User: The target is the PhiH1 repressor-like protein from Halobacteria: MSTAEPIMDADDMRDADWAILEVLREGRANAPLIAEQAGYSAQYVRERLGRLKQDDIVEPLGHGMYAINPEEIPNREDGDA

The starting antibody Fv, with heavy (HC) and light (LC) chains each numbered sequentially, is: VH: EVQLVESGGGLVQPGGSLRLSCAASGFTISDHSMSWVRQAPGKGLEWVATISDDGDFIYYLDSVKGRFTISRDSSKNTLYLQMNSLRAEDTAVYYCAPMGDHGKDYWGQGTLVTVSS VL: DIQMTQSPSSLSASVGDRVTITCKASQNIDSFVAWYQQKPGKAPKTLIYLASRLQTGVPSRFSGSGSGTDFTLTISSLQPEDFATYFCLQDYEAPLTFGQGTKVEIK

The predicted pose of the binder on its target:
């Protein structure tokens, strides 16, 4: 079983997805807090969190809180640095 | 340079069908959560439907569920609203807009739908 | 569903007046309110998002405040181009809902 293969690849990621992950790298958060920090509507962030959860990039922790699964995050295409 | 152009409005009898289109240029439809918003003559704004940027989540105003279908075609960079079983209360100017990304305040000019015998 | 109750439904004001429009949400929506301006025959235009953040290109005489359930749009000194209809919108959750609108008219 390989843990290195991402479910979504970097081409599937939206700008909002990267913004969500940046918020979650600083600690667990719920959709409204993520949305405020990332500058999107709460509804849109819930849509993206649903997609990220479906591919195991984030996991729900209860009470609307989320955390990242760092092993599932795709590598960004702009960087080999 | 970003343009959203709604089309497909017109006069239709009650019970009829109509398909609205929202063609985008300078802007990729499938990168955004897209909505239809309508406004009856002399009335306020009413949200009608949203399709998420990946297409996985679709939401409708209760009064249009089962009659309207929001969809898109990424190859044509176009959002659609299929409207079936039209009623007089569906008479409105219909706008498309990417609601959800506050940096993207783009609206089309609207297309008028009139449901009248 | 979240109801947005906007008041007043209309008001008359003179150039230079301070104008205040309010929206009340039927439940806590944190800061997820946007304010729109609409002129006759035109599409709406965003003024304020996240309750208090000014959209790019919007004059600083517009401001928004509030959180939870009570929200306010303020025009500090009304200008001739501000005679329009104003709407609040909650974008906390679907179904998205607008307030009924406030028409600002010349006194």
């Amino acid at each position: 079983m390989s843990t290195a293969e991402p479910i979504m690849d970097a081409d599937d990621m939206r700008d909002a997805d990267w913004a969500i992950l940046e918020v979650l790298r600083e600690g667990r958060a719920n959709a409204p807090l993520i949305a405020e920090q990332a500058g999107y509507s709460a509804q849109y962030v819930r849509e993206r969190l649903g997609r990220l959860k479906q591919d195991d990039i984030v996991e729900p922790l209860g009470h609307g809180m989320y955390a990242i699964n760092p092993e599932e995050i795709p590598n960004r295409e702009d960087g080999d640095a | 340079e970003v343009q959203l152009v709604e089309s497909g409005g017109g006069l239709v009898q009650p019970g009829g069908s109509l398909r609205l289109s929202c063609a985008a240029s300078g802007f990729t439809i499938s990168d955004h959560s897209m909505s239809w918003v309508r406004q009856a003559p002399g009335k306020g704004l009413e949200w009608v439907a949203t399709i998420s940027d990946d297409g996985d989540f679709i939401y409708y105003l209760d009064s249009v569920k089962g009659r309207f279908t929001i969809s898109r075609d990424s190859s044509k960079n176009t959002l659609y609203l299929q409207m079936n079983s039209l009623r007089a209360e569906d008479t409105a100017v219909y706008y498309c807009a990417p609601m959800g990304d506050h940096g993207k305040d783009y609206w089309g000019q609207g297309t008028l739908v009139t449901v009248s015998s | 569903d979240i109801q947005m109750t906007q008041s007043p439904s209309s008001l008359s004001a003179s150039v230079g007046d301070r104008v205040t429009i309010t929206c009340k949400a039927s439940q806590n929506i944190d800061s997820f309110v946007a304010w729109y301006q609409q002129k006759p025959g035109k599409a709406p235009k965003t003024l304020i998002y996240l309750a208090s953040r000014l959209q790019t290109g919007v004059p600083s005489r517009f401001s928004g405040s509030g959180s939870g359930t009570d929200f306010t749009l303020t025009i500090s000194s009304l200008q001739p181009e501000d005679f329009a209809t104003y709407f609040c919108l909650q974008d906390y959750e679907a179904p998205l809902t607008f307030g009924q609108g406030t028409k600002v008219e010349i006194k």

Expert: All structures and binding effects described here are predicted rather than measured.

User: What comes of HC D to W at position 54 with LC D to N at position 91? D54 forms a salt bridge with target R48, while D91 touches target S41, A42 and Q43.

Expert: The design ranks about the same, so the start remains the working design. W54 lies against target M8, D12 and R51, perhaps offsetting the lost salt bridge. N91 keeps the same contacts, probably because its hydrogen bonds use the backbone.

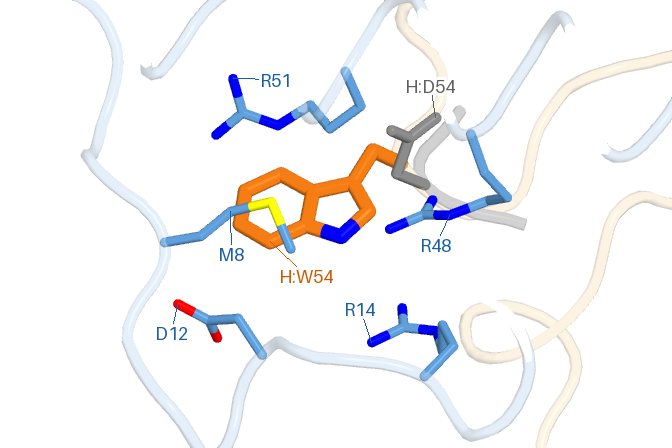
HC D to W at position 54 (old side chain gray, new orange), with target M8, D12, R48 and R51 in blue. Here and below, any dashes link polar atoms that lie close in one sampled model; the text follows the consensus of the predictions, so the two can differ.

User: What about LC A to S at position 94 and L to F at position 96? A94 touches and hydrogen-bonds to target Q43; L96 has no steady contact.

Expert: This ranks worse. The binder cannot be placed reliably, so no contacts explain why.

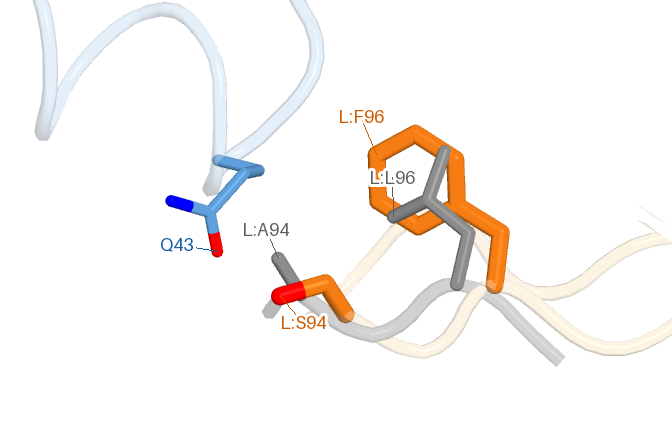
LC A to S at position 94 and L to F at position 96, near target Q43.

User: And HC Y to T at position 59 with LC E to D at position 93? Y59 hydrogen-bonds to target Q43 and touches E47; E93 grazes target Q43 and R46.

Expert: The pair is predicted to destabilize the complex. The modelled arrangement is uncertain, and neither substitution can be singled out.

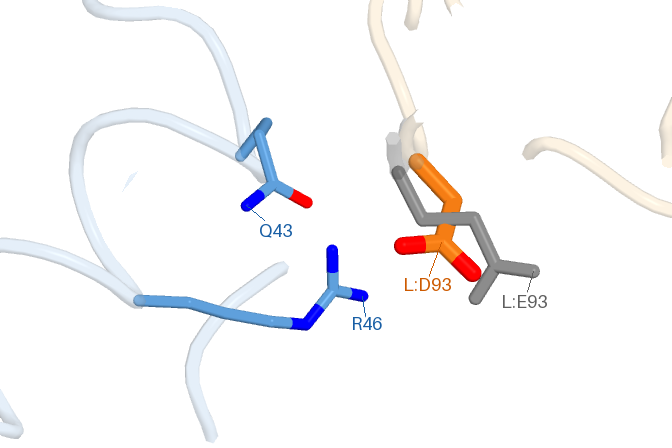
LC E to D at position 93, near target Q43 and R46.

User: Consider HC D to S at position 31 and LC R to K at position 53. D31 skims target R14 and Y44; R53 hydrogen-bonds to the target's E36 backbone.

Expert: The result ranks worse, with no dependable structure. Removing an acid near target R14 may cost some electrostatic attraction.

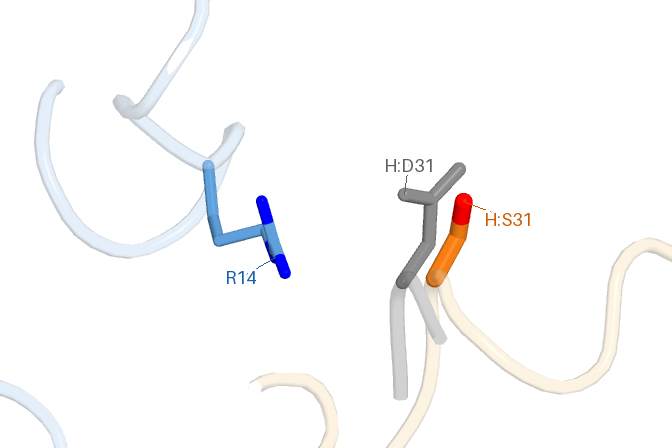
HC D to S at position 31, beside target R14.

User: How do HC M to Y at position 99 and LC D to E at position 91 fare? M99 has no steady contact; D91 meets target S41 through Q43.

Expert: They are predicted to stabilize the complex, and both enter the working design. Y99 rests against target E47 and hydrogen-bonds to it, while E91 keeps the existing contacts. Tyrosine offers a hydroxyl donor that methionine lacks, which may outweigh the lost links from HC D54 to target R48 and HC Y59 to target Q43, though neither substitution is tested alone.

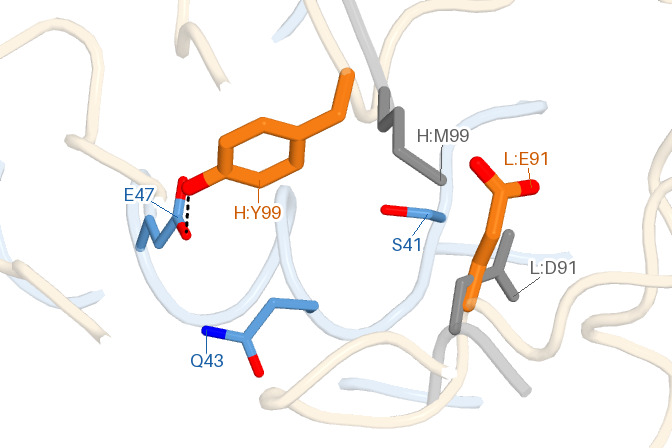
HC M to Y at position 99 and LC D to E at position 91, with target S41, Q43 and E47.

User: What of LC L to E at position 50 and L to G at position 96? L50 sits against target G39; L96 brushes target Q43.

Expert: This ranks far worse, and its placement is unresolved. An acid near target E36 could be repelled, and glycine could leave a cavity.

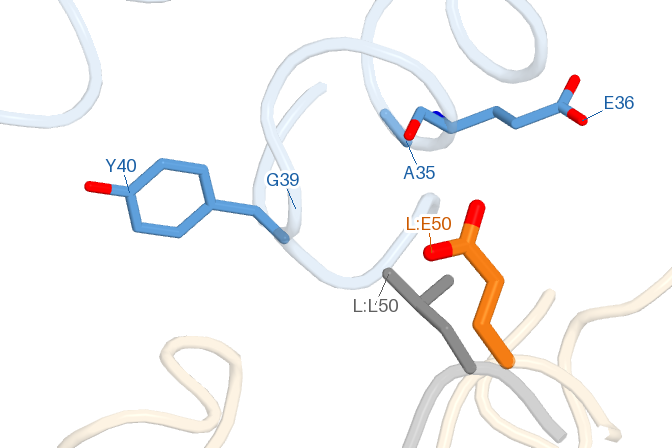
LC L to E at position 50, near target E36 and G39.

User: And HC F to D at position 57 with LC A to T at position 94? F57 leans on target E47; A94 bonds to target Q43.

Expert: A large destabilization is predicted. D57 hardly reaches target E47, and LC T94 and E91 both lack their backbone bonds to target Q43. Like charges at E47 and crowding by the branched threonine are plausible causes.

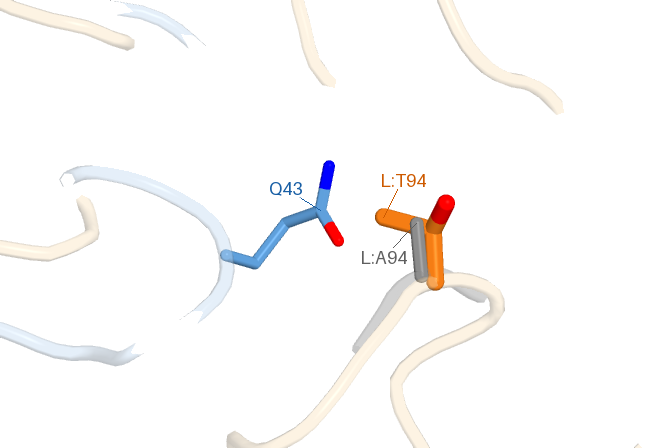
LC A to T at position 94, beside target Q43.

User: What about LC R to S at position 53 and Y to S at position 92? R53 bonds to target E36, and Y92's backbone to target Q43 and R46.

Expert: The design ranks worse. S92 preserves both bonds, but S53 loses contact, suggesting that serine is too short there.

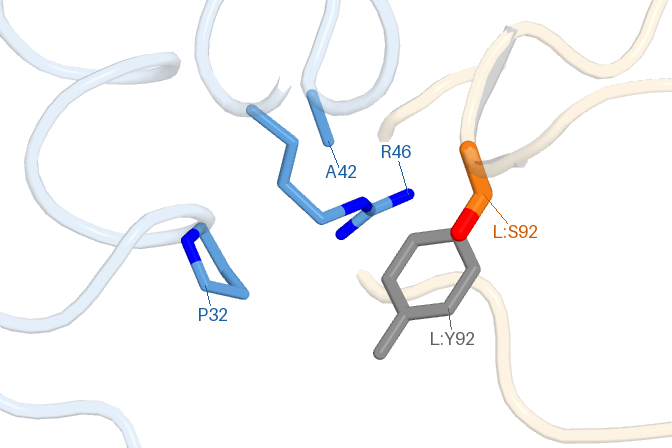
LC Y to S at position 92, with target P32, A42 and R46.

User: Consider LC D to S at position 30 and E to D at position 91. D30 lies near target E36; E91 contacts target S41 through Q43.

Expert: This ranks better and becomes the working design. S30 lightly touches target P32 and E36, and the restored D91 holds the same contacts. Target R14 gains a salt bridge with HC D31 and a backbone hydrogen bond with HC D53. Neutral serine may relieve repulsion from E36, although its effect is not isolated.

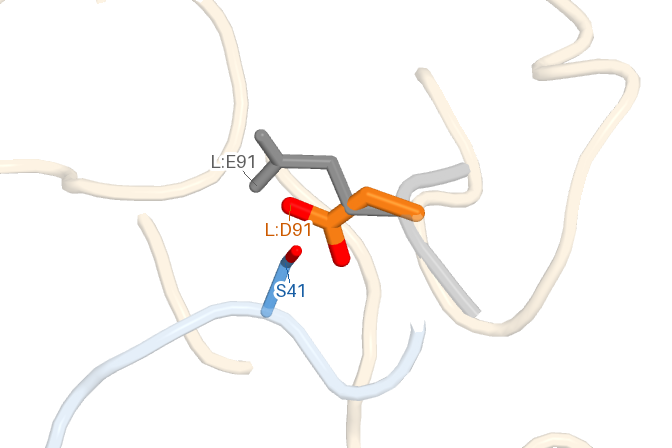
LC E to D at position 91, beside target S41.

User: How about HC S to Y at position 52 and G to W at position 100? S52 touches target E47; G100 bonds backbone to backbone with target S41.

Expert: These are predicted to destabilize the complex greatly. No trustworthy pose emerges, but large rings probably do not fit where small residues approach so closely.

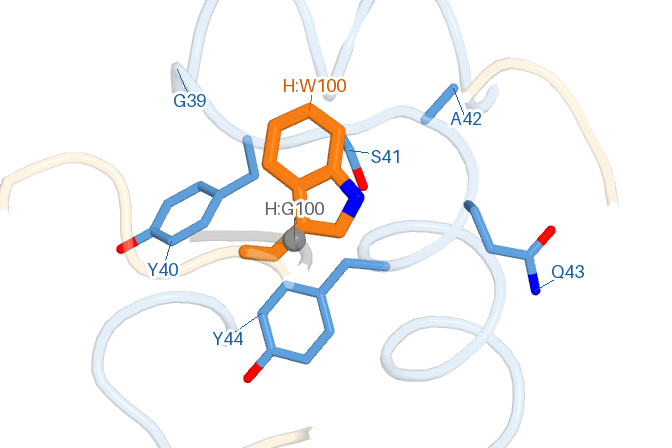
HC G to W at position 100, overlaid on the earlier design's pose, with target G39 through Y44.

User: And HC H to T at position 102 with LC A to S at position 94? H102 rests on target Y40, and A94 on target Q43.

Expert: The ranking is worse. S94 retains its contacts, while T102 leaves Y40 and only grazes target G39. HC D53 also loses its backbone bond to target R14. Either loss may contribute.

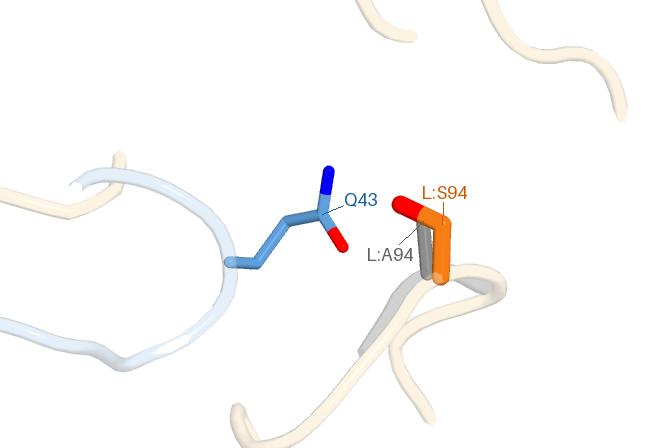
LC A to S at position 94, beside target Q43.

User: What of LC S to T at position 30 and F to R at position 32? S30 skims target P32 and E36; F32 covers both, plus target A35, S41 and A42.

Expert: This design ranks far worse and has no reliable binding geometry. Flexible, charged arginine is probably a poor replacement for a flat ring across that patch.

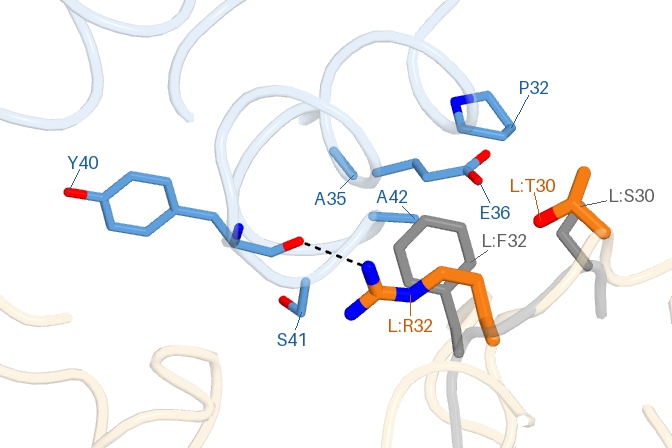
LC S to T at position 30 and F to R at position 32, with target P32, A35, E36, S41 and A42.

User: Consider HC S to H at position 52, HC D to I at position 53 and LC R to N at position 53. S52 touches target E47, D53 salt-bridges target R14 and R48 and bonds to Y44, and R53 bonds to target E36.

Expert: Strong destabilization is predicted, with the pose left uncertain. Isoleucine cannot pair with the arginines, a likely cost, though the other substitutions may matter too.

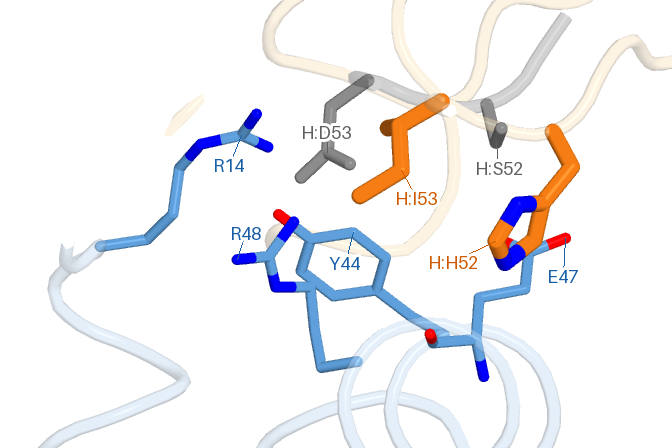
HC S to H at position 52 and D to I at position 53, with target R14, Y44, E47 and R48.

User: And HC S to I at position 52 with D to N at positions 53 and 54? S52 and D53 have those same partners; D54 only brushes target R14, R48 and R51.

Expert: This also ranks far worse, without a credible pose. Asparagine keeps aspartate's size but not its charge, suggesting that this basic patch favors an acid, though bulk at 52 could contribute.

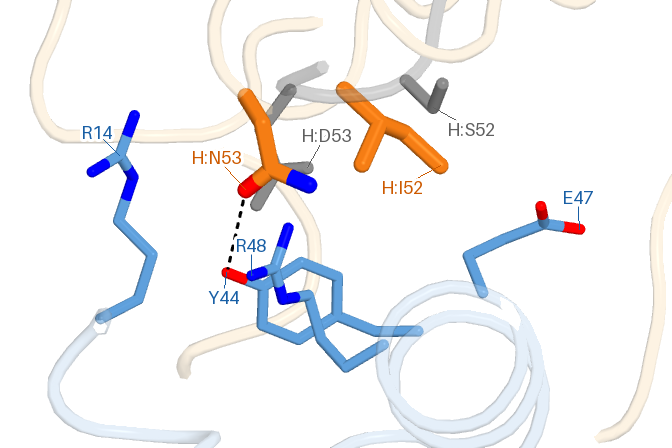
HC S to I at position 52 and D to N at position 53, with target R14, Y44, E47 and R48.

User: What about HC D to E at position 31, HC Y to N at position 59 and LC L to I at position 50? D31 salt-bridges target R14, Y59 grazes target Q43, and L50 touches target E36 and G39.

Expert: Together they rank better and join the working design. E31 makes a backbone hydrogen bond to R14, N59 has no steady contact, and I50 touches G39. HC H102 no longer rests on target Y40. These contacts do not explain the gain.

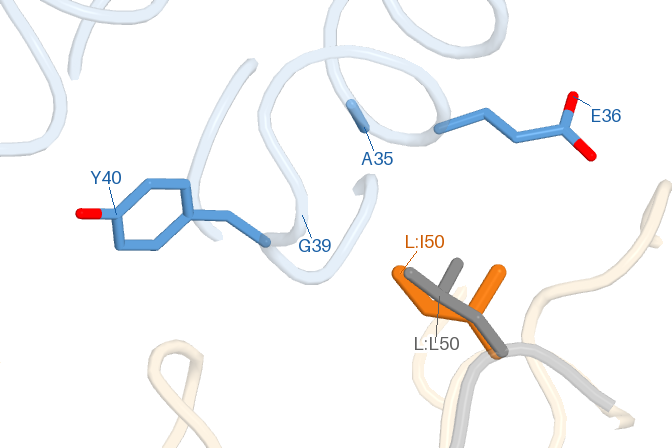
LC L to I at position 50, near target E36 and G39.

User: And HC S to N at position 52, HC D to H at position 56 and LC R to K at position 53? S52 touches target E47, D56 skims target Q54, and R53 bonds to target E36.

Expert: The combination is predicted to destabilize the complex. N52 and K53 keep their contacts, while H56 has no steady partner. HC S30 loses its bond to target R14 and LC Y92 leaves target P32, perhaps reflecting a shifted fit.

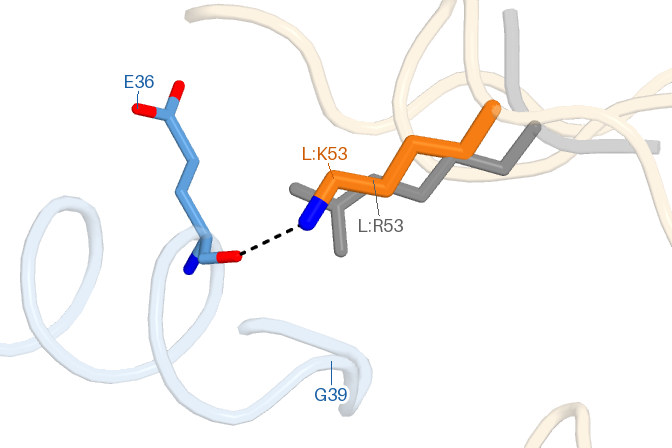
LC R to K at position 53, near target E36 and G39.

User: Which design is best overall?

Expert: The working design with HC E31, N59 and Y99 and LC S30 and I50 ranks far better than the start, and its interface is confidently predicted: VH: EVQLVESGGGLVQPGGSLRLSCAASGFTISEHSMSWVRQAPGKGLEWVATISDDGDFINYLDSVKGRFTISRDSSKNTLYLQMNSLRAEDTAVYYCAPYGDHGKDYWGQGTLVTVSS VL: DIQMTQSPSSLSASVGDRVTITCKASQNISSFVAWYQQKPGKAPKTLIYIASRLQTGVPSRFSGSGSGTDFTLTISSLQPEDFATYFCLQDYEAPLTFGQGTKVEIK

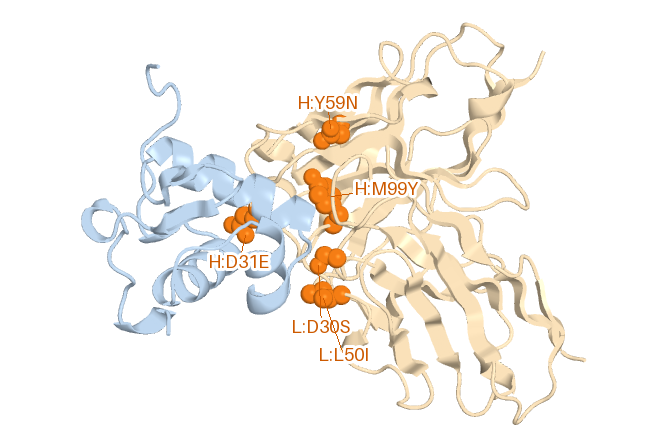
The final complex, with the target pale blue, the binder pale orange and side chains differing from the start as orange spheres.

User: What does this target want from a binder?

Expert: The predictions favor an acid at HC 53 between target R14 and R48, a tyrosine at HC 99 bonding to target E47, and aromatic rings at HC 57 and LC 32. Near target E36 and G39, they favor a neutral LC 30, an aliphatic LC 50 and arginine at LC 53. Backbone bonds from HC G100 and LC 91, 92 and 94 hold target S41 through Q43.

Because substitutions come in groups, individual preferences remain inferences. Still, the predictions argue against bulk at HC 52 and 100, new acids facing target E36 or E47, replacing LC A94, and removing either the HC D53 charge or the LC F32 ring.